Biochemist: The target is the cadherin domain of human Protocadherin-11 X-linked: TQSFVTVSIPENNSPGIQLTKVSAMDADSGPNAKINYLLGPDAPPEFSLDCRTGMLTVVKKLDREKEDKYLFTILAKDNGVPPLTSNVTVFVSIIDQNDNSPVF

The starting minibinder is: QLNVKVKVIGQDDVEVELLKQEEEEDYADLELKLRVDGKTYIAKAEYDPKKFKKGEKYSNAHLEYKDENGETQFENLRIYPEQ

Predicted starting complex, target first:
Amino acid sequence: TQSFVTVSIPENNSPGIQLTKVSAMDADSGPNAKINYLLGPDAPPEFSLDCRTGMLTVVKKLDREKEDKYLFTILAKDNGVPPLTSNVTVFVSIIDQNDNSPVF
Amino acid sequence: QLNVKVKVIGQDDVEVELLKQEEEEDYADLELKLRVDGKTYIAKAEYDPKKFKKGEKYSNAHLEYKDENGETQFENLRIYPEQ
Repeated sequence: TQSFVTVSIPENNSPGIQLTKVSAMDADSGPNAKINYLLGPDAPPEFSLDCRTGMLTVVKKLDREKEDKYLFTILAKDNGVPPLTSNVTVFVSIIDQNDNSPVF
Repeated sequence: QLNVKVKVIGQDDVEVELLKQEEEEDYADLELKLRVDGKTYIAKAEYDPKKFKKGEKYSNAHLEYKDENGETQFENLRIYPEQ
């Protein structure tokens, strides 16, 4: 189970940039476990999540002067009865584009 | 009762239409018509209506439906207040 994921992206990005792919593995992993990846309640509209693959995408151009970091939760739900859920916190750092600053 | 709009997030080939909204004090239940690959499904979602009363501009929710094989599927849903 992933509890924290950190990713950096330069500001003034193109929309549609893929950031990272989150993956969950449950300890009671039956062969029928299909995982749906879901945005937590505080996930901002700048990000999109493919619920089948776990691919996190930036869908807006980010402006470091407006917001230099984002913190939100992604959930993983299986298709059990009842569905089991785990979560991971995502930290996105927006870096300055104009001097090739280090990327974490 | 506050009217809302809905949008599926992260899946370009999925269409959604709000069919019914039942709002209570602490939660609102949504019934949705979902169209995936030419097939229609009935889905359900919930959200916290107090978020809009506090001035939030959207709410993230999760719709749930049974696919053609009877398996539970989820989609990311975003809910917006109408003005």

Structural biologist: Every structure here, and every gain, loss or lack of change in stability, is a computational estimate rather than a measurement.

Biochemist: What does I9A/Y65E/N76D do to the starting design?

Structural biologist: It is predicted to destabilize the complex greatly, leaving no reliable binding arrangement. Originally, binder I9 rests on target S48, and binder Y65 grazes target R52. Binder N76, in strand 6, lies against target L38 and L39 and hydrogen-bonds to the backbone of target Y37, L39 and L49. Aspartate cannot donate hydrogen bonds as an amide does, a plausible cause, though the edits come together.

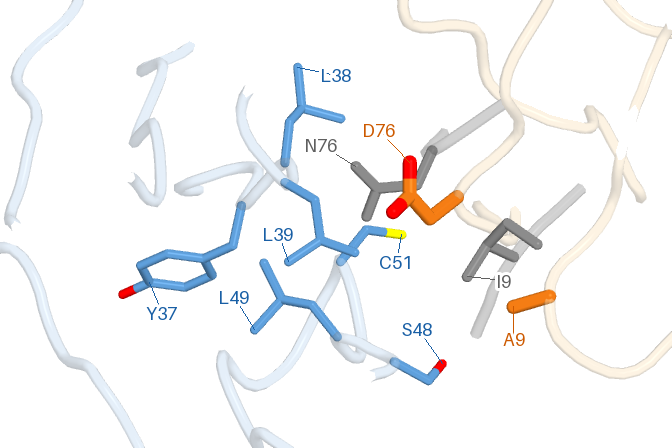
N76D and I9A near target Y37, L39, S48 and L49, with old side chains gray, new ones orange and target residues blue. Each close-up shows one of several predicted models, with close polar atoms joined by dashes; the text counts only contacts that most of the models share.

Biochemist: And V6A/Q73E/E75M?

Structural biologist: This trial is predicted to stabilize the complex, and it becomes the working design. In strand 6, binder Q73 only brushes the target, whereas E73 forms a salt bridge with target K34. Binder M75 gives up glutamate's bridge to target R52 for nonpolar contact with target C51. Either could help, while binder position 6 stays off the interface.

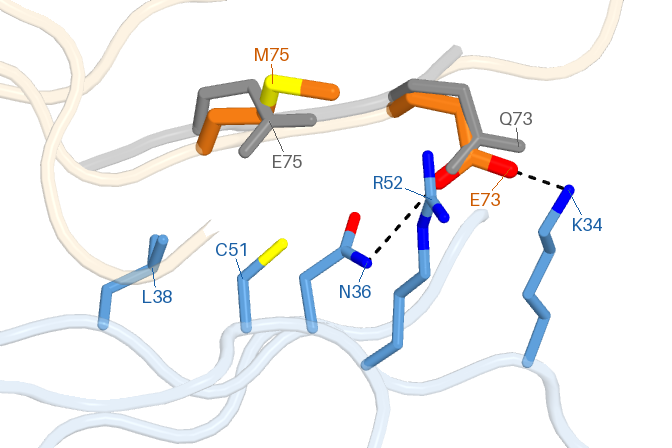
Q73E and E75M with target K34, C51 and R52.

Biochemist: What about E73R/R78H?

Structural biologist: A large destabilization is predicted. Binder R73 loses the bridge to target K34 and puts positive charge beside target R52. Binder H78 still touches target P45, as arginine does, so the charge reversal is the likelier cause.

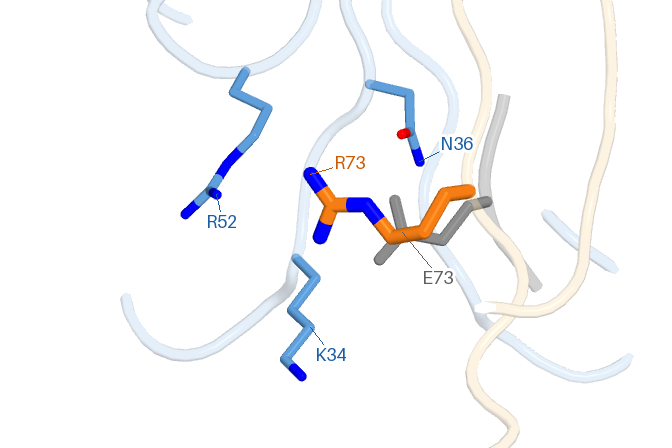
E73R with target K34, N36 and R52.

Biochemist: How does Q11N/K51F fare?

Structural biologist: It is predicted to destabilize the complex sharply. In the working design, binder loop residue Q11 touches target C51 and hydrogen-bonds to its backbone. Asparagine, one carbon shorter, apparently cannot reach. Binder F51, in the helix, meets target P41 more fully than lysine does, without rescuing the pair.

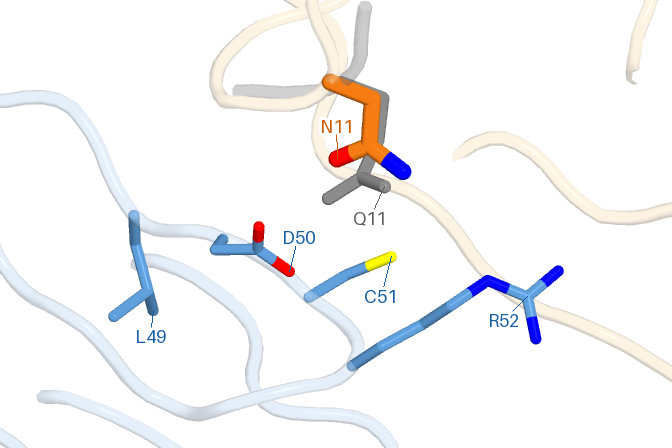
Q11N with target D50, C51 and R52.

Biochemist: What happens with G10A/D67T?

Structural biologist: The predicted effect is destabilizing. Binder G10 makes a backbone hydrogen bond to target S48, while A10 only skims that strand, so even a methyl group may disturb the loop's fit. Binder T67 also loses aspartate's faint contact with target K34.

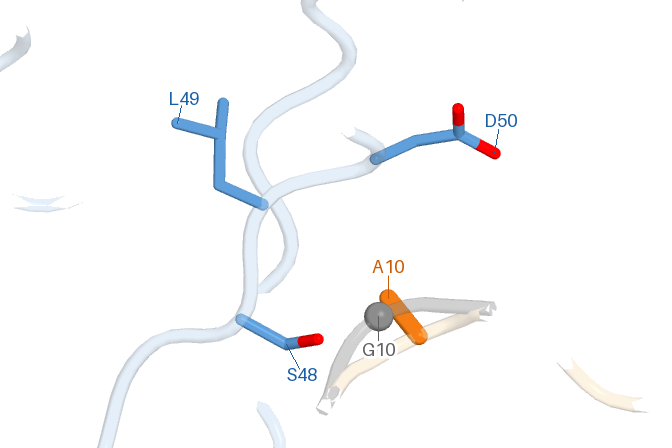
G10A with target S48, L49 and D50.

Biochemist: And Q11L/E22V?

Structural biologist: These edits are predicted to stabilize the complex, and both join the working design. Binder L11 gives up glutamine's hydrogen bond but nestles against target C51 and R52. Leucine plausibly suits the cysteine and the hydrocarbon part of arginine. Binder position 22 has no lasting target contact either way, though an indirect contribution is possible.

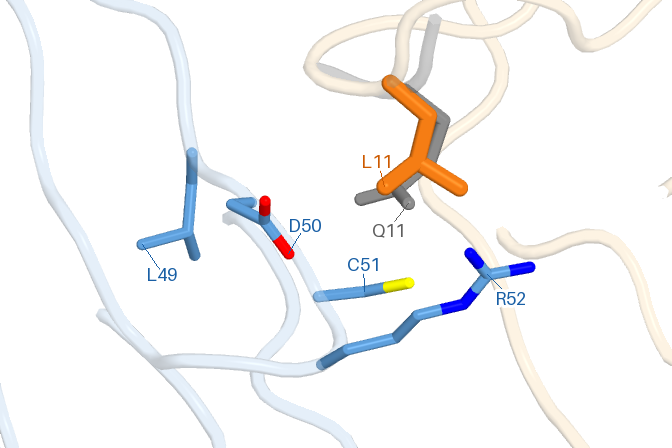
Q11L with target C51 and R52.

Biochemist: What does L11Y/Y58F do?

Structural biologist: It is predicted to destabilize the complex. Binder Y11 keeps leucine's partners. Binder loop residue F58 still lies against target P45 but, lacking the hydroxyl, loses the hydrogen bond to the backbone of target A43. That loss may matter, as may the bulkier residue at binder position 11.

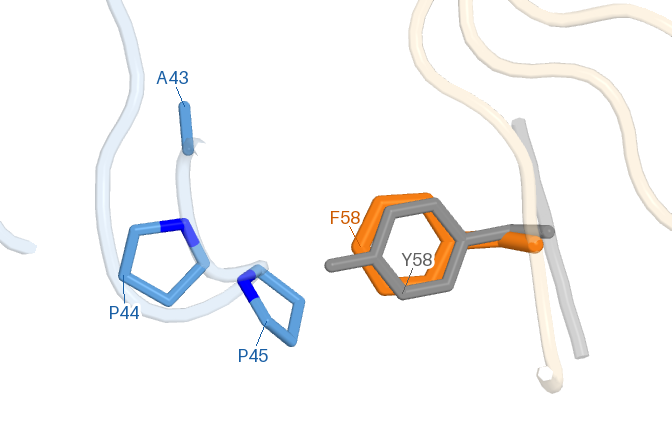
Y58F with target A43, P44 and P45.

Biochemist: What about H62Y/F74W?

Structural biologist: Stabilization is predicted, and the working design takes both edits. Binder Y62, in strand 5, keeps histidine's hydrogen bond to the backbone of target L39 and extends its contact from target L38 to L39. Binder W74 retains phenylalanine's backbone bond to target N36 and its contacts with target N36, L38, K77 and P83, and also reaches target N79. The larger rings probably cover this surface better. Binder E73 gains a bridge to target R52 too.

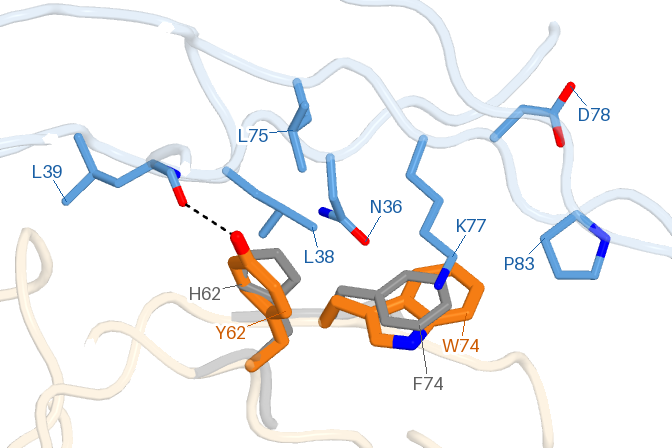
F74W and H62Y with target N36, L38, L39, K77 and P83.

Biochemist: How does I9V/N76R fare?

Structural biologist: The complex is predicted to be strongly destabilized, with no dependable placement of the binder. Valine shortens the binder side chain beside target S48. Arginine is probably too long for the spot where binder N76 bonds to the target backbone.

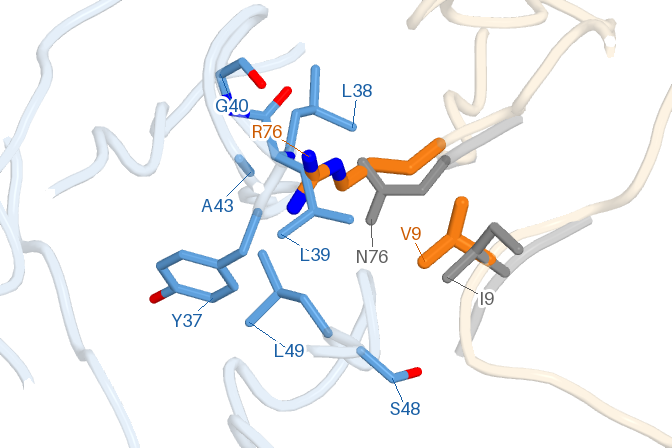
N76R and I9V laid onto the earlier design's pose, with target Y37, L39, S48 and L49.

Biochemist: And E71L/N76V?

Structural biologist: This pair is predicted to destabilize the complex. Binder V76 still contacts target L38 and L39 but loses asparagine's hydrogen bonds, and binder M75 leaves target C51. Binder L71, in strand 6, sits closer to target K34 and N79 than glutamate does. A compact nonpolar residue can apparently occupy binder position 76 without replacing its polar role.

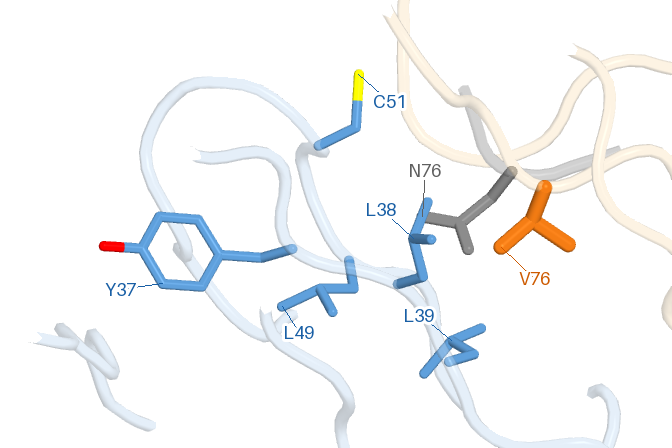
N76V with target Y37, L38, L39 and L49.

Biochemist: What happens with L11T/N60V?

Structural biologist: The prediction is a severe destabilization, and the binder's position becomes uncertain. Binder N60, in strand 5, hydrogen-bonds to the backbone of target loop residues G40 and A43, which valine's side chain cannot do. Threonine also offers less nonpolar surface to target C51 and R52, so either edit could be responsible.

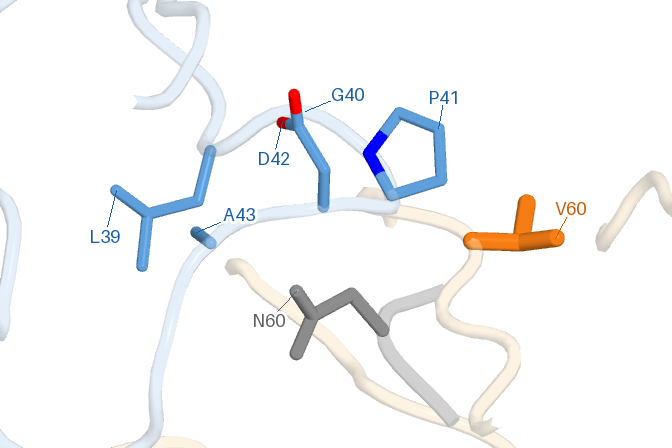
N60V with target G40, P41 and A43.

Biochemist: What about G10S/Y62F/E71D?

Structural biologist: They are predicted to destabilize the complex substantially. Binder F62 touches target L38 and L75 but loses the bond to target L39. Binder S10 pairs with the backbone of target C51 instead of S48, and binder D71 only grazes target N79. Binder Y58 and N60 lose their bonds to target A43 and G40 respectively, suggesting that the interface shifts.

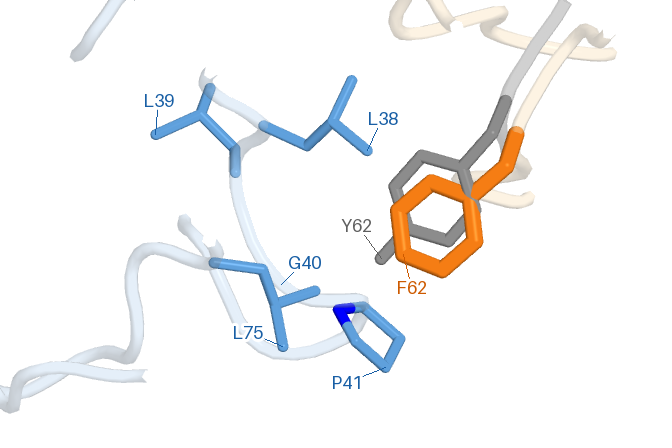
Y62F with target L38, L39 and L75.

Biochemist: And Y62F/E71R/N76L?

Structural biologist: A large loss of stability is predicted, with no trustworthy arrangement. The side chains of binder F62 and L76 cannot hydrogen-bond to the target backbone around L39, which probably outweighs the charge reversal at the peripheral binder position 71.

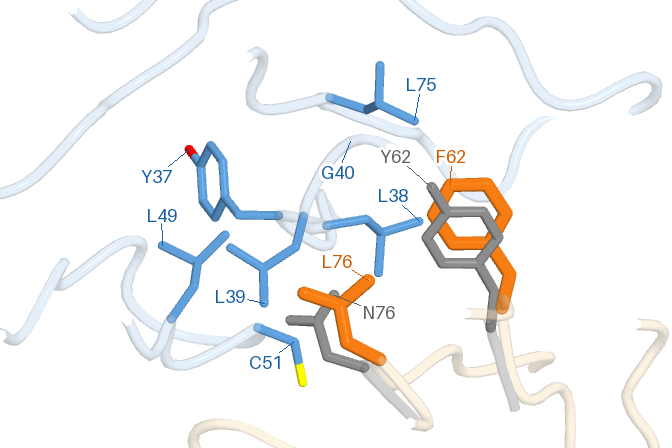
Y62F and N76L laid onto the earlier design's pose, with target Y37, L38, L39 and L49.

Biochemist: What does G10K/E73Y do?

Structural biologist: It is predicted to destabilize the complex heavily, and the binder finds no clear position. Tyrosine removes the charge with which binder E73 bridges target K34 and R52. Lysine adds a long side chain where binder G10 meets target S48. Both are plausible causes.

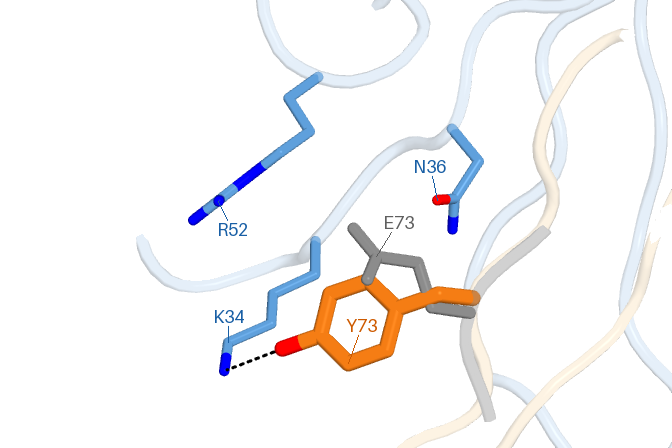
E73Y with target K34, N36 and R52.

Biochemist: How does Y62P/N76G fare?

Structural biologist: Strong destabilization is predicted, with no credible binding geometry. Both edits remove binder side chains that meet target L38 and L39, and proline may also distort binder strand 5.

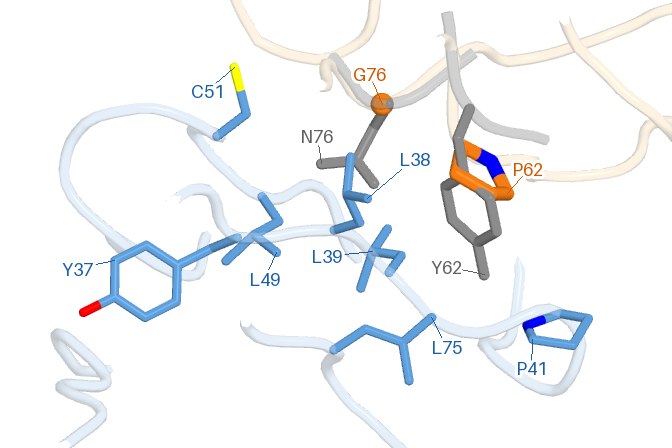
N76G and Y62P laid onto the earlier design's pose, with target Y37, L38, L39 and L49.

Biochemist: What about G10R/E71D?

Structural biologist: The complex is predicted to be much less stable. Binder R10 loses glycine's bond to target S48, and its neighbors I9 and L11 leave target S48 and C51 respectively. The loop seems to be displaced. Binder D71 loses only glutamate's faint contacts with target K34 and N79.

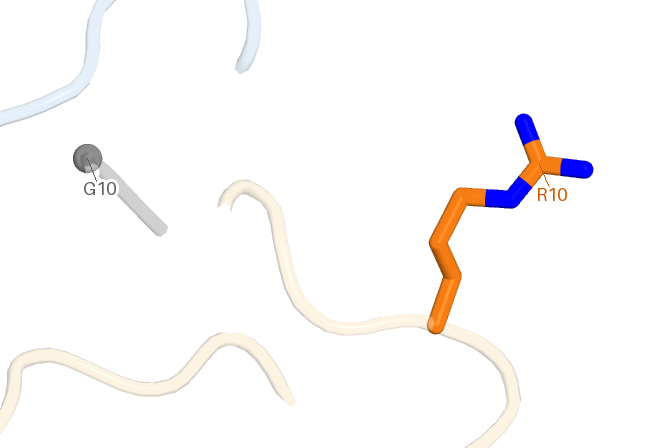
G10R with the old binder laid onto the new pose, and no target residue close enough to be drawn.

Biochemist: And N60D/N76A?

Structural biologist: This trial is predicted to destabilize the complex greatly, leaving the docking unresolved. It removes the binder amides that bond to the target backbone at G40 and A43 and at Y37, L39 and L49. Neither new side chain can donate a hydrogen bond.

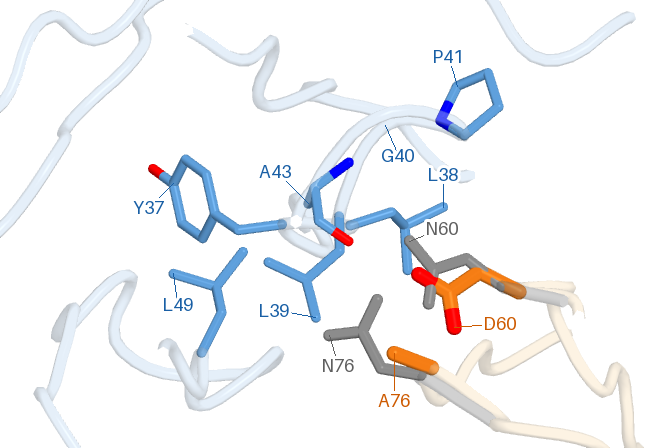
N76A and N60D laid onto the earlier design's pose, with target Y37, L39, G40, A43 and L49.

Biochemist: What happens with N60D/E71R?

Structural biologist: A major destabilization is predicted. Binder D60 loses asparagine's bonds and merely brushes target A43, perhaps because a carboxylate is a poor partner for backbone carbonyls. Binder R71 settles against target N79, but binder Y58 loses its bond to target A43 and binder E73 its bridge to target R52.

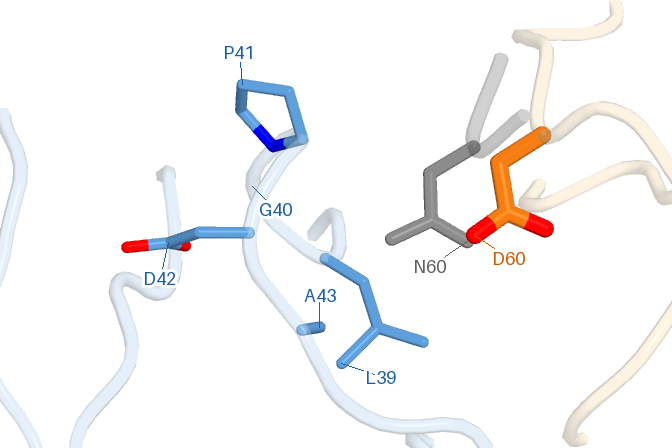
N60D with target G40, P41 and A43.

Biochemist: Which design comes out best overall?

Structural biologist: The working design carrying V6A/Q11L/E22V/H62Y/Q73E/F74W/E75M, which is predicted to form a far more stable complex than the start, with a confidently modelled interface: QLNVKAKVIGLDDVEVELLKQVEEEDYADLELKLRVDGKTYIAKAEYDPKKFKKGEKYSNAYLEYKDENGETEWMNLRIYPEQ

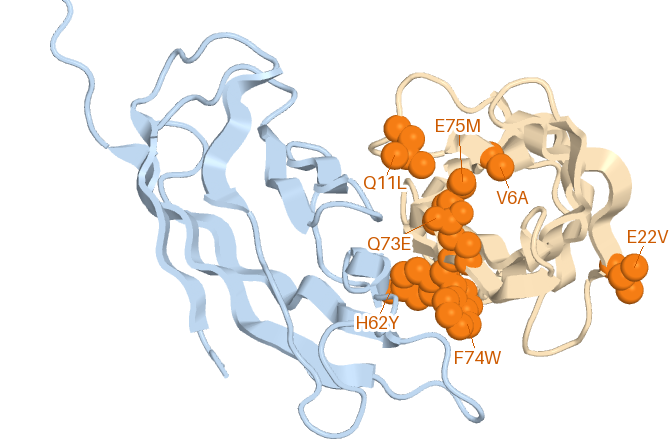
The whole final complex, with the target pale blue, the binder pale orange and side chains that differ from the start as orange spheres.

Biochemist: So what does this target want from a binder?

Structural biologist: The predictions favor hydrogen bonds to its exposed backbone, surrounded by close nonpolar contact, although every trial combines edits, so individual roles are inferred. Binder N76 serves target Y37, L39 and L49, binder N60 serves target G40 and A43, and binder Y58 and Y62 bond to target A43 and L39 respectively.

Around these, the predictions favor a large aromatic such as binder W74 across target L38, K77 and P83, and nonpolar binder L11 and M75 at target C51. Binder I9 and G10 hold the loop against target S48, and binder R78 lies against target P45. Negative charge suits target K34 and R52: binder E73 bridges both, and binder D67 also pairs with K34.

On the binder, the predictions argue against replacing either asparagine, removing the hydroxyls at 58 and 62, adding a side chain at 10, shortening 11 to a small polar residue, or giving up the negative charge at 73.